The target was a DUF4254 domain-containing protein from Nocardia.

Target sequence: MELPTKEQVLDAVRIAPRGGHPVLDSAYLLAGLHKHRPHAKTVAVVAIDTHRTRIVHDIDRWVAVELPLPPGGAHMHTESVGTVVDRLAEYSVAAHAALYTEPEWAIHAAWDRLAQLAIGYEDLVHEVSAGLRRLPSYEFVY

Starting binder: MPRKYPIVTDPADIKAAERWSKFSDEELLHYAKQMLRLFPRYVPPFFLQLYEERGGDIEETRAQV

The predicted pose of the binder on its target:
């Protein structure tokens, strides 16, 4: 089972996927958390962010298990797949909400930001799927 | 012609449709294409209603993206 395309992820953020792909299921859950977060009280925000962190780790664990080990000398990626999917969900939710309330320049900024991130996800998928990039450990030591 | 999409009734959707009604048919086509790239299967109901009112066909537009 391969990483989903950017189109599949963007679709899953808006419409509940049919199931069978953990990353798409996770993207949908992350979108719901991002929709709720701006309206949540402080305690609920902490719970939301804890849940998002678990989902991000679950995505990265799935990637580590399902994708081939990168060849020696592959470049380290500065962000994990799970982190990028979480940001795709965040930016997609924001871009949609902007249509309702934001002035035109802010709508365009939100759309450009999402479009650029979607291209970045697509590049990450190609590099990871080809074994050209070693992903950062989800258990980073600081 | 029968409507392909339901009439929006949520006040937020109605207000959004009014804000977006200022755009020309050409501008709405441009935005429809951008929306389909960013929201592949989900275009907001207020936009679908406005686009249909202007004679647009979102499925035809999706085929162009």
């Amino acid at each position: 089972m391969e990483l989903p395309t950017k189109e599949q992820v963007l679709d899953a953020v808006r419409i509940a996927p049919r199931g069978g792909h953990p990353v798409l299921d996770s993207a949908y859950l992350l979108a719901g958390l991002h929709k709720h977060r701006p309206h949540a009280k402080t305690v609920a925000v902490v719970a939301i962010d804890t849940h998002r962190t678990r989902i991000v780790h679950d995505i990265d664990r799935w990637v580590a298990v399902e994708l081939p080990l990168p060849p020696g000398g592959a470049h380290m990626h500065t962000e994990s797949v799970g982190t990028v999917v979480d940001r795709l969900a965040e930016y997609s939710v924001a871009a949609h909400a902007a249509l309702y309330t934001e002035p035109e320049w802010a709508i365009h900024a939100a759309w450009d930001r999402l479009a650029q991130l979607a291209i970045g996800y697509e590049d990450l998928v190609h590099e990871v799927s080809a074994g050209l990039r070693r992903l950062p450990s989800y258990e980073f030591v600081y | 012609m029968p409507r392909k999409y339901p009439i929006v009734t949520d006040p937020a959707d109605i207000k959004a449709a009014e804000r977006w009604s200022k755009f020309s048919d050409e501008e709405l086509l441009h935005y429809a294409k951008q929306m389909l790239r960013l929201f592949p299967r989900y275009v907001p109901p207020f936009f679908l209603q406005l686009y249909e009112e202007r004679g647009g066909d979102i499925e035809e537009t999706r085929a162009q993206v």

All structures and binding outcomes here were computed, so read them as predictions rather than laboratory measurements.

The first candidate, bearing W20I, was predicted to engage the target far less tightly than its parent, the starting design. The binder's W20 had rested against target L99 and W111 while hydrogen bonding to the L99 backbone. The candidate could not be placed reliably, but isoleucine lacks both the broad ring and its NH donor, so either loss could have mattered.

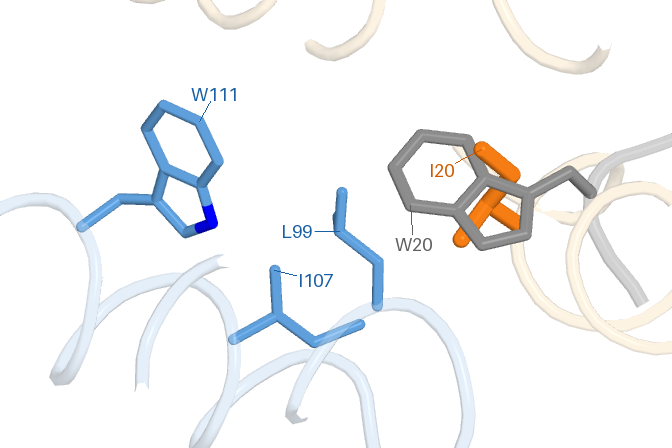
W20I near target L99, I107 and W111, with the old side chain in gray, the new one in orange and target residues in blue. Only one of the repeated predictions is pictured each time, with dashes for its possible hydrogen bonds; the text goes by what most predictions agree on, which may be fewer bonds.

With Y31D+M35L+F46Y applied, predicted binding went down sharply. Binder Y31 had hydrogen bonded to target E104 and H108 and lain against H108 and W111, while M35 and F46 shared the hydrophobic surface around target L99. Aspartate near E104 might have been repelled, but with three replacements and an uncertain binding mode, I could not single it out.

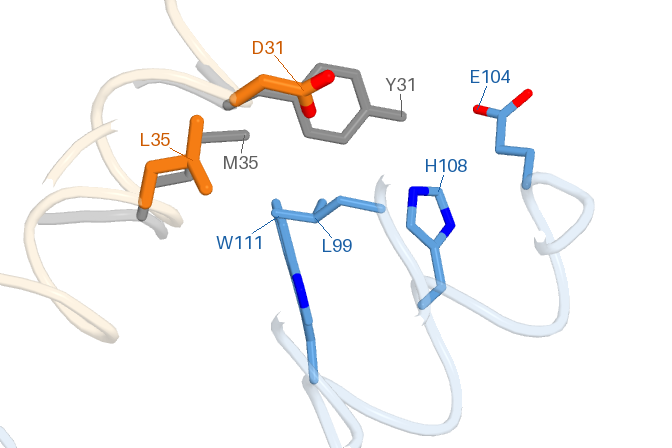
Y31D and M35L overlaid on the parent's pose, near target L99, E104, H108 and W111.

Carrying D13M+R41Y+Y42D, the binder was expected to bind far worse than the parent. Methionine gave up D13's hydrogen bond to target Y100, tyrosine could not keep R41's salt bridge to target D11, and aspartate removed the ring that had leaned on target R14 and H96. No dependable complex emerged to show which mattered most.

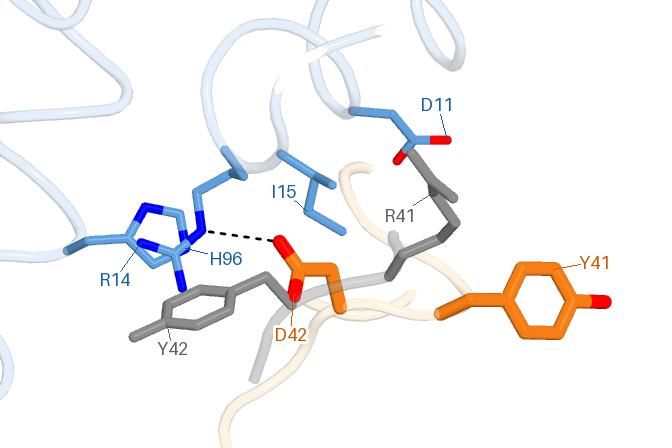
Y42D and R41Y beside target D11, R14, I15 and H96.

A12W was predicted to weaken binding. Alanine 12, in the binder's first helix, had only grazed target Y100. Tryptophan might have been too bulky for this edge of the interface, although its placement was too uncertain to confirm a clash.

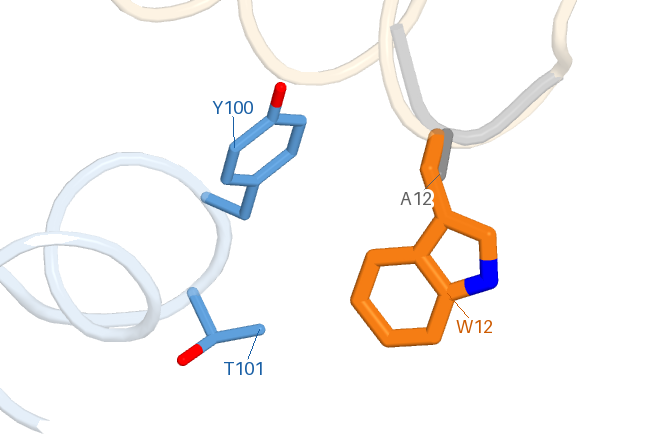
A12W near target Y100 and T101.

The binder bearing F46I was modelled as engaging the target much less tightly than the parent. From the binder's third helix, F46 had pressed against target L99 and Y100. Isoleucine is also hydrophobic, but shorter and branched near the backbone. The model found no convincing arrangement for it, suggesting that this spot needed the ring's reach or flat shape.

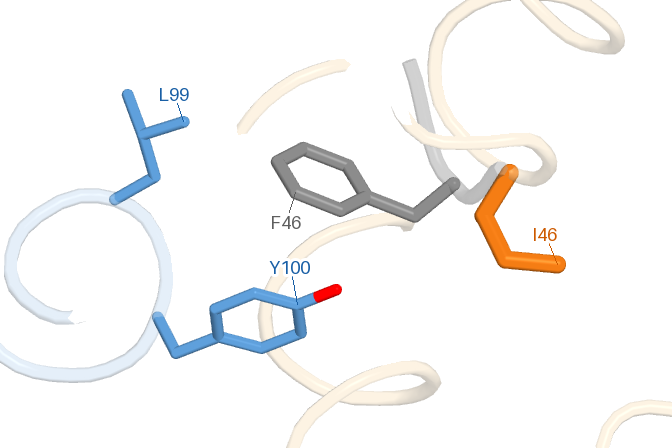
F46I superimposed on the parent's pose, beside target L99 and Y100.

When Y31R+R41Q+P44I was applied, computed binding fell steeply, and the docking became unclear. Arginine 31 could in principle have paired with target E104, but it displaced a ring that lay on target H108 and W111. Glutamine 41 removed the charge facing target D11. Binder P44 had only brushed the target, though losing a proline could have loosened its loop.

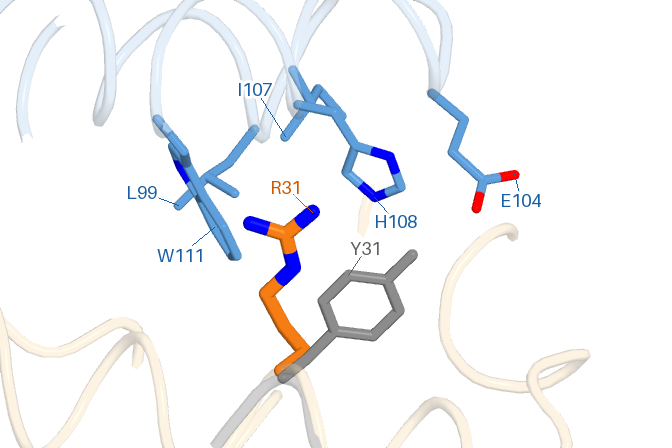
Y31R laid onto the parent's pose, with target L99, E104, I107, H108 and W111.

Carrying F46R, the binder was predicted to bind far worse than the parent and had no well-defined position on the target. Arginine has plenty of length, but it brought a flexible, charged side chain to where phenylalanine had covered target L99 and Y100. Together with the isoleucine result, this pointed toward a need for a broad nonpolar face.

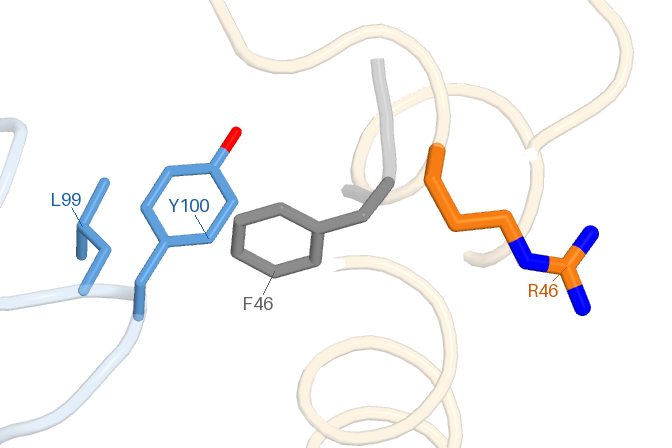
F46R overlaid on the parent's pose, next to target L99 and Y100.

In the calculations, D13L weakened binding greatly. The binder's D13 had hydrogen bonded to target Y100, which leucine's side chain cannot do despite its similar size. The new geometry was unresolved, but this lone replacement suggested that the polar contact mattered.

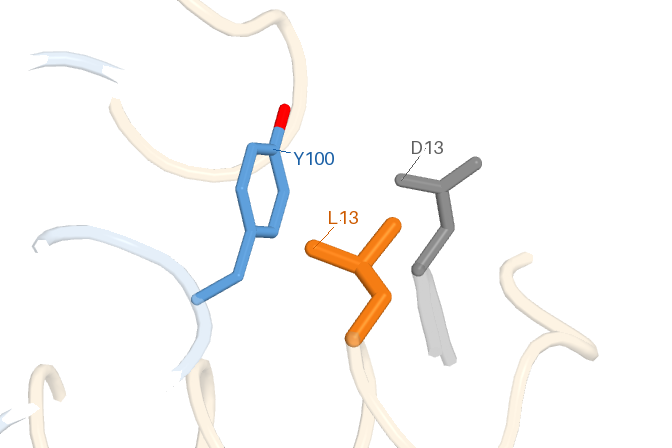
D13L beside target Y100.

The candidate bearing A12V+D13E+P45I was expected to hold the target less tightly than the parent. Glutamate kept the charge facing target Y100 but lengthened the side chain, and valine added bulk next door. Binder P45 had made no lasting target contact. A disturbed hydrogen bond was plausible, but without a trustworthy structure the replacements could not be disentangled.

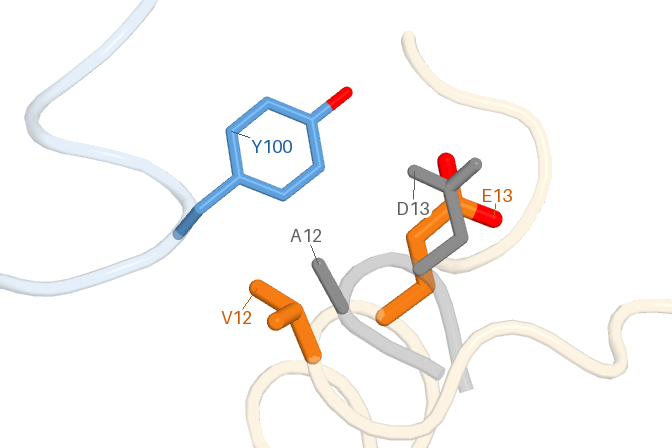
D13E and A12V near target Y100.

With F23M+F39K+P40K, predicted binding dropped a long way. Binder F23 had sat against target E104, F39 against R14, A95 and H96, and P40 against E7, L10 and D11. The lysines might have suited the nearby acids, but they cost the loop a ring and a rigid proline and added positive charge near target R14. Where this candidate would sit remained uncertain.

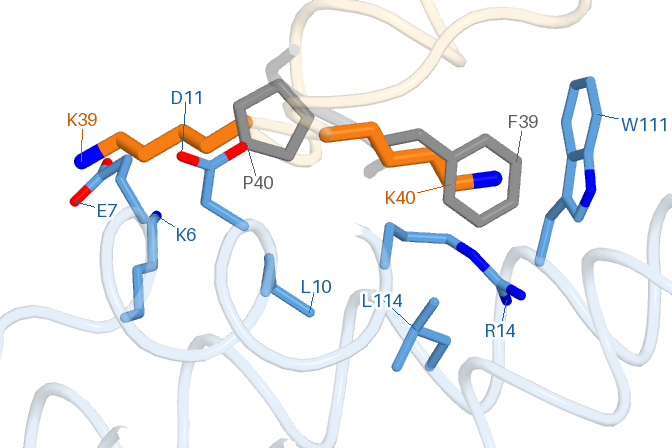
F39K and P40K on the parent's pose, with target residues including L10, D11, R14 and W111.

Carrying A16I+Q34N+P45D, the binder fared far worse than the parent in predicted binding and could not be positioned with confidence. Binder A16 had nestled against target Y100, where isoleucine might not have fitted. Asparagine shortened the side chain that had reached target W111, and aspartate replaced a proline in the third helix. Any of these could have contributed.

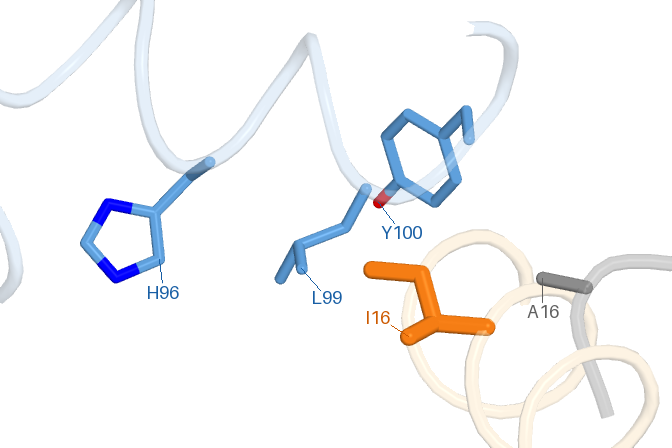
A16I near target H96, L99 and Y100.

R41L+P44M+F46L was predicted to weaken binding severely. It removed the salt bridge to target D11, a loop proline and the ring over target L99 and Y100. The result agreed with the earlier losses at binder position 46, but the bundled replacements and poorly defined complex made it weak evidence about leucine itself.

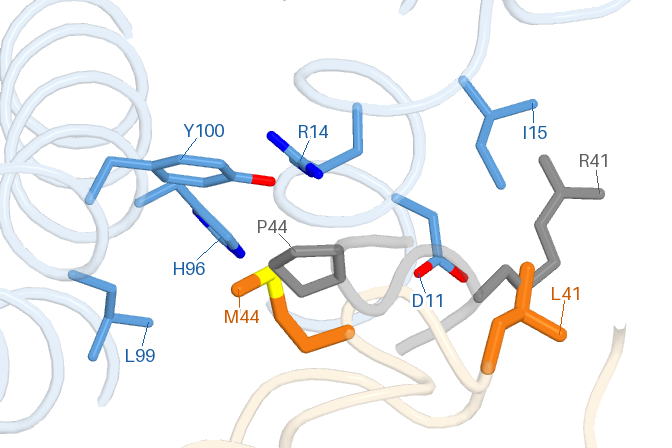
R41L and P44M with target D11, R14, I15, H96, L99 and Y100.

The binder bearing Y31F was predicted to engage the target far more tightly, and it became the new parent. Removing the hydroxyl ended the hydrogen bonds to target E104 and H108. The ring also left target W111 and settled against E104, I107 and H108. Elsewhere, binder W20 reached target I107, Q34 hydrogen bonded to D112, and L38 met L10. Binder P40 lost touch with target D11, and R41 lost its backbone hydrogen bond to that residue.

My inference was that a plain ring let the helix seat better. A hydrogen bond has to repay the cost of stripping water from its partners, and the tyrosine's may not have done so.

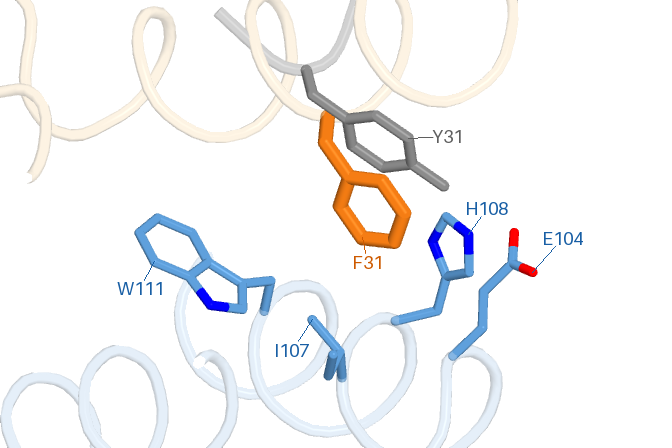
Y31F among target E104, I107, H108 and W111.

When A17K+Q34R+M35F was added, computed binding went up again, and this candidate became the parent. Binder Q34 had touched target W111 and hydrogen bonded to D112, whereas R34 formed a salt bridge with D112 and a hydrogen bond to H108. F35 covered target L99 and W111 as methionine had, with a more rigid side chain. Position 17 made no persistent contact before or after, and binder W20 lost its contact with target I107. Charge pairing and firmer packing were both plausible explanations, but no replacement was tested alone.

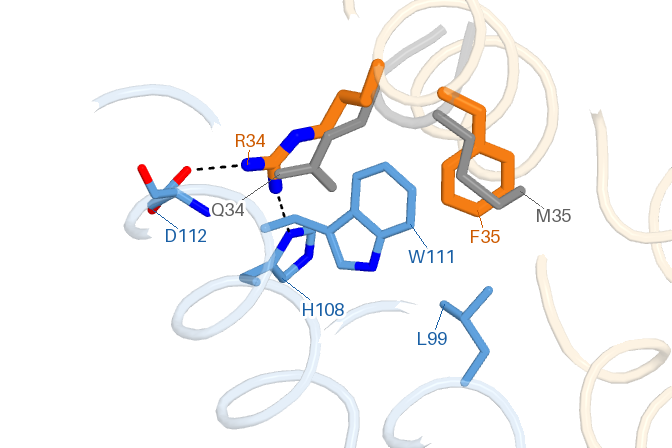
Q34R and M35F near target L99, H108, W111 and D112.

Carrying F46S, the binder was expected to bind far worse than this new parent, with no reliable bound structure. Small, polar serine probably left target L99 and Y100 exposed where the ring had covered them. The gains in the second helix apparently could not make up for that.

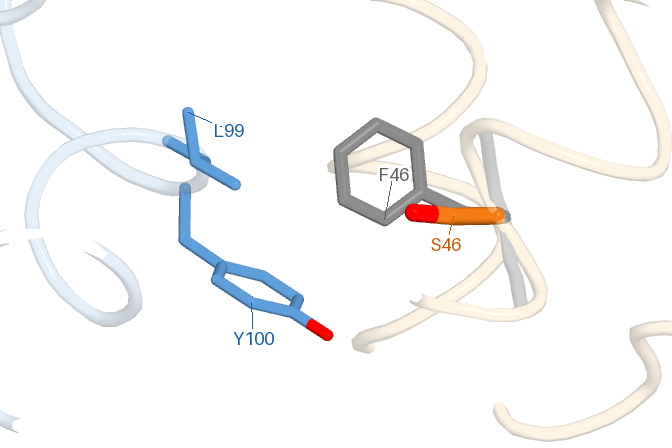
F46S superimposed on the parent's pose, near target L99 and Y100.

D13K+R19L+P40V was predicted to weaken binding drastically. Binder R19 had hydrogen bonded to the backbone of target L99, Y100 and E102 and rested on T101. Arginine is well suited to the exposed carbonyls at a helix end, while leucine offers them no donor. However, D13K also reversed the charge facing target Y100, and P40V changed a loop residue that no longer held a consistent contact. The ill-defined complex left the cause open.

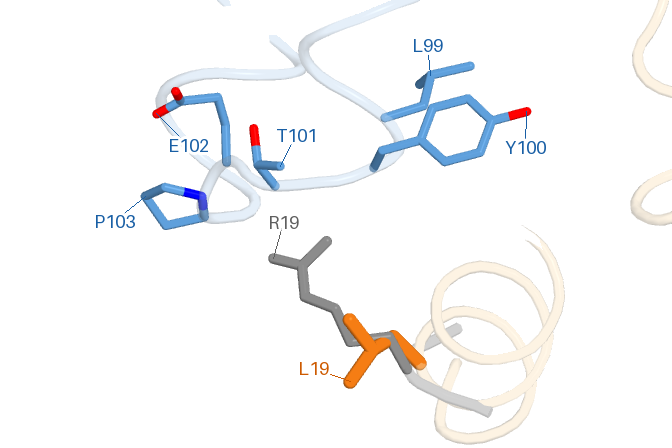
R19L laid onto the parent's pose, beside target L99 through P103.

The binder bearing F35L+F39Y+R41Q was modelled as engaging the target less tightly than the parent. L35 kept target W111 but lost L99, while binder F31 shifted from target H108 toward L99 and W111. Y39 retained most of the phenylalanine's contacts, giving up target H96 and adding a hydrogen bond to S92. Q41 traded the salt bridge with target D11 for packing and a backbone hydrogen bond. The new bonds apparently did not offset the lost packing and charge pairing.

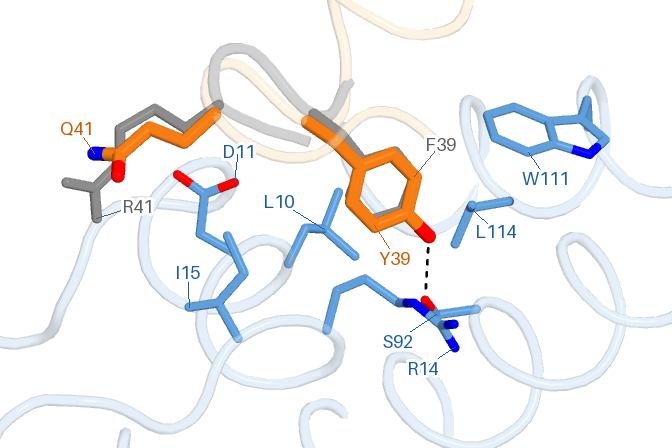
F39Y and R41Q with target residues including D11, R14, S92 and W111.

With L38Y+F39E+R41S, predicted binding went down heavily. Binder L38 had fitted among target L10, W111, L114 and A115, but tyrosine touched only A115. E39 kept target L10, formed a salt bridge with R14 and hydrogen bonded to H96, yet lost W111 and L114. S41 reduced the salt bridge with target D11 to a hydrogen bond, and binder Y42 lost its hydrogen bond to target R14. Most likely, the new polar contacts could not compensate for uncovering the hydrophobic patch.

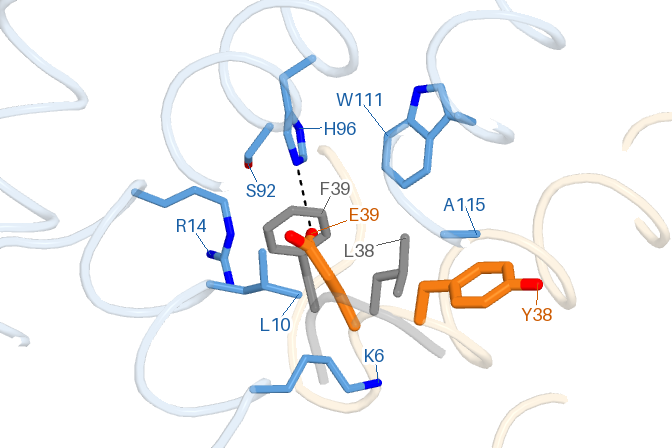
F39E and L38Y with target residues including L10, R14, H96, W111 and A115.

The best design overall carried A17K+Y31F+Q34R+M35F. It was predicted to bind far better than the starting design, with a confidently modelled interface.

Final binder: MPRKYPIVTDPADIKAKERWSKFSDEELLHFAKRFLRLFPRYVPPFFLQLYEERGGDIEETRAQV

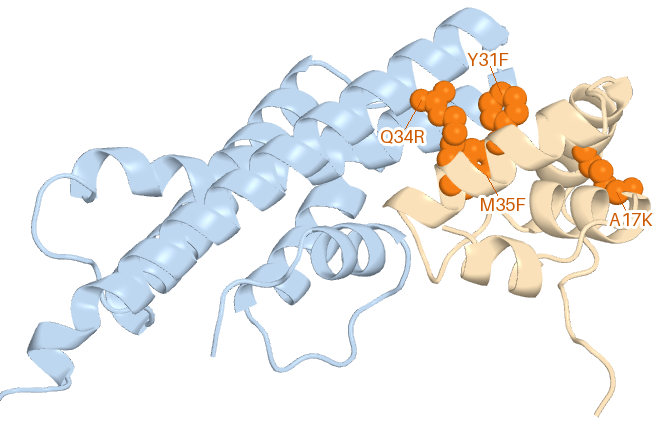
The final complex, with the target in pale blue, the binder in pale orange and the side chains that differ from the start as orange spheres.

For this target, the predictions favored a well-fitted hydrophobic center with polar partners around it. Single replacements gave the clearest evidence: the binder did best with W20 against target L99, F46 over L99 and Y100, an acidic D13 hydrogen bonding to Y100, and phenylalanine rather than tyrosine at position 31 beside H108.

Support for the rest came from combined replacements and the modelled contacts. These favored binder F35, L38 and F39 covering the nonpolar surface formed by target L10, L99, W111 and L114, with Y42 against R14 and H96. Around the rim, they favored arginines at binder position 19 for the backbone near target L99 to E102, at 34 for D112 and at 41 for D11. Binder E27 remained close to the like-charged target E104, a possible liability that was not tested.

The predictions argued against extra bulk at binder position 12 and perhaps 16, against nonaromatic side chains at 20 and 46, and against giving up hydrophobic coverage merely to gain a hydrogen bond or salt bridge.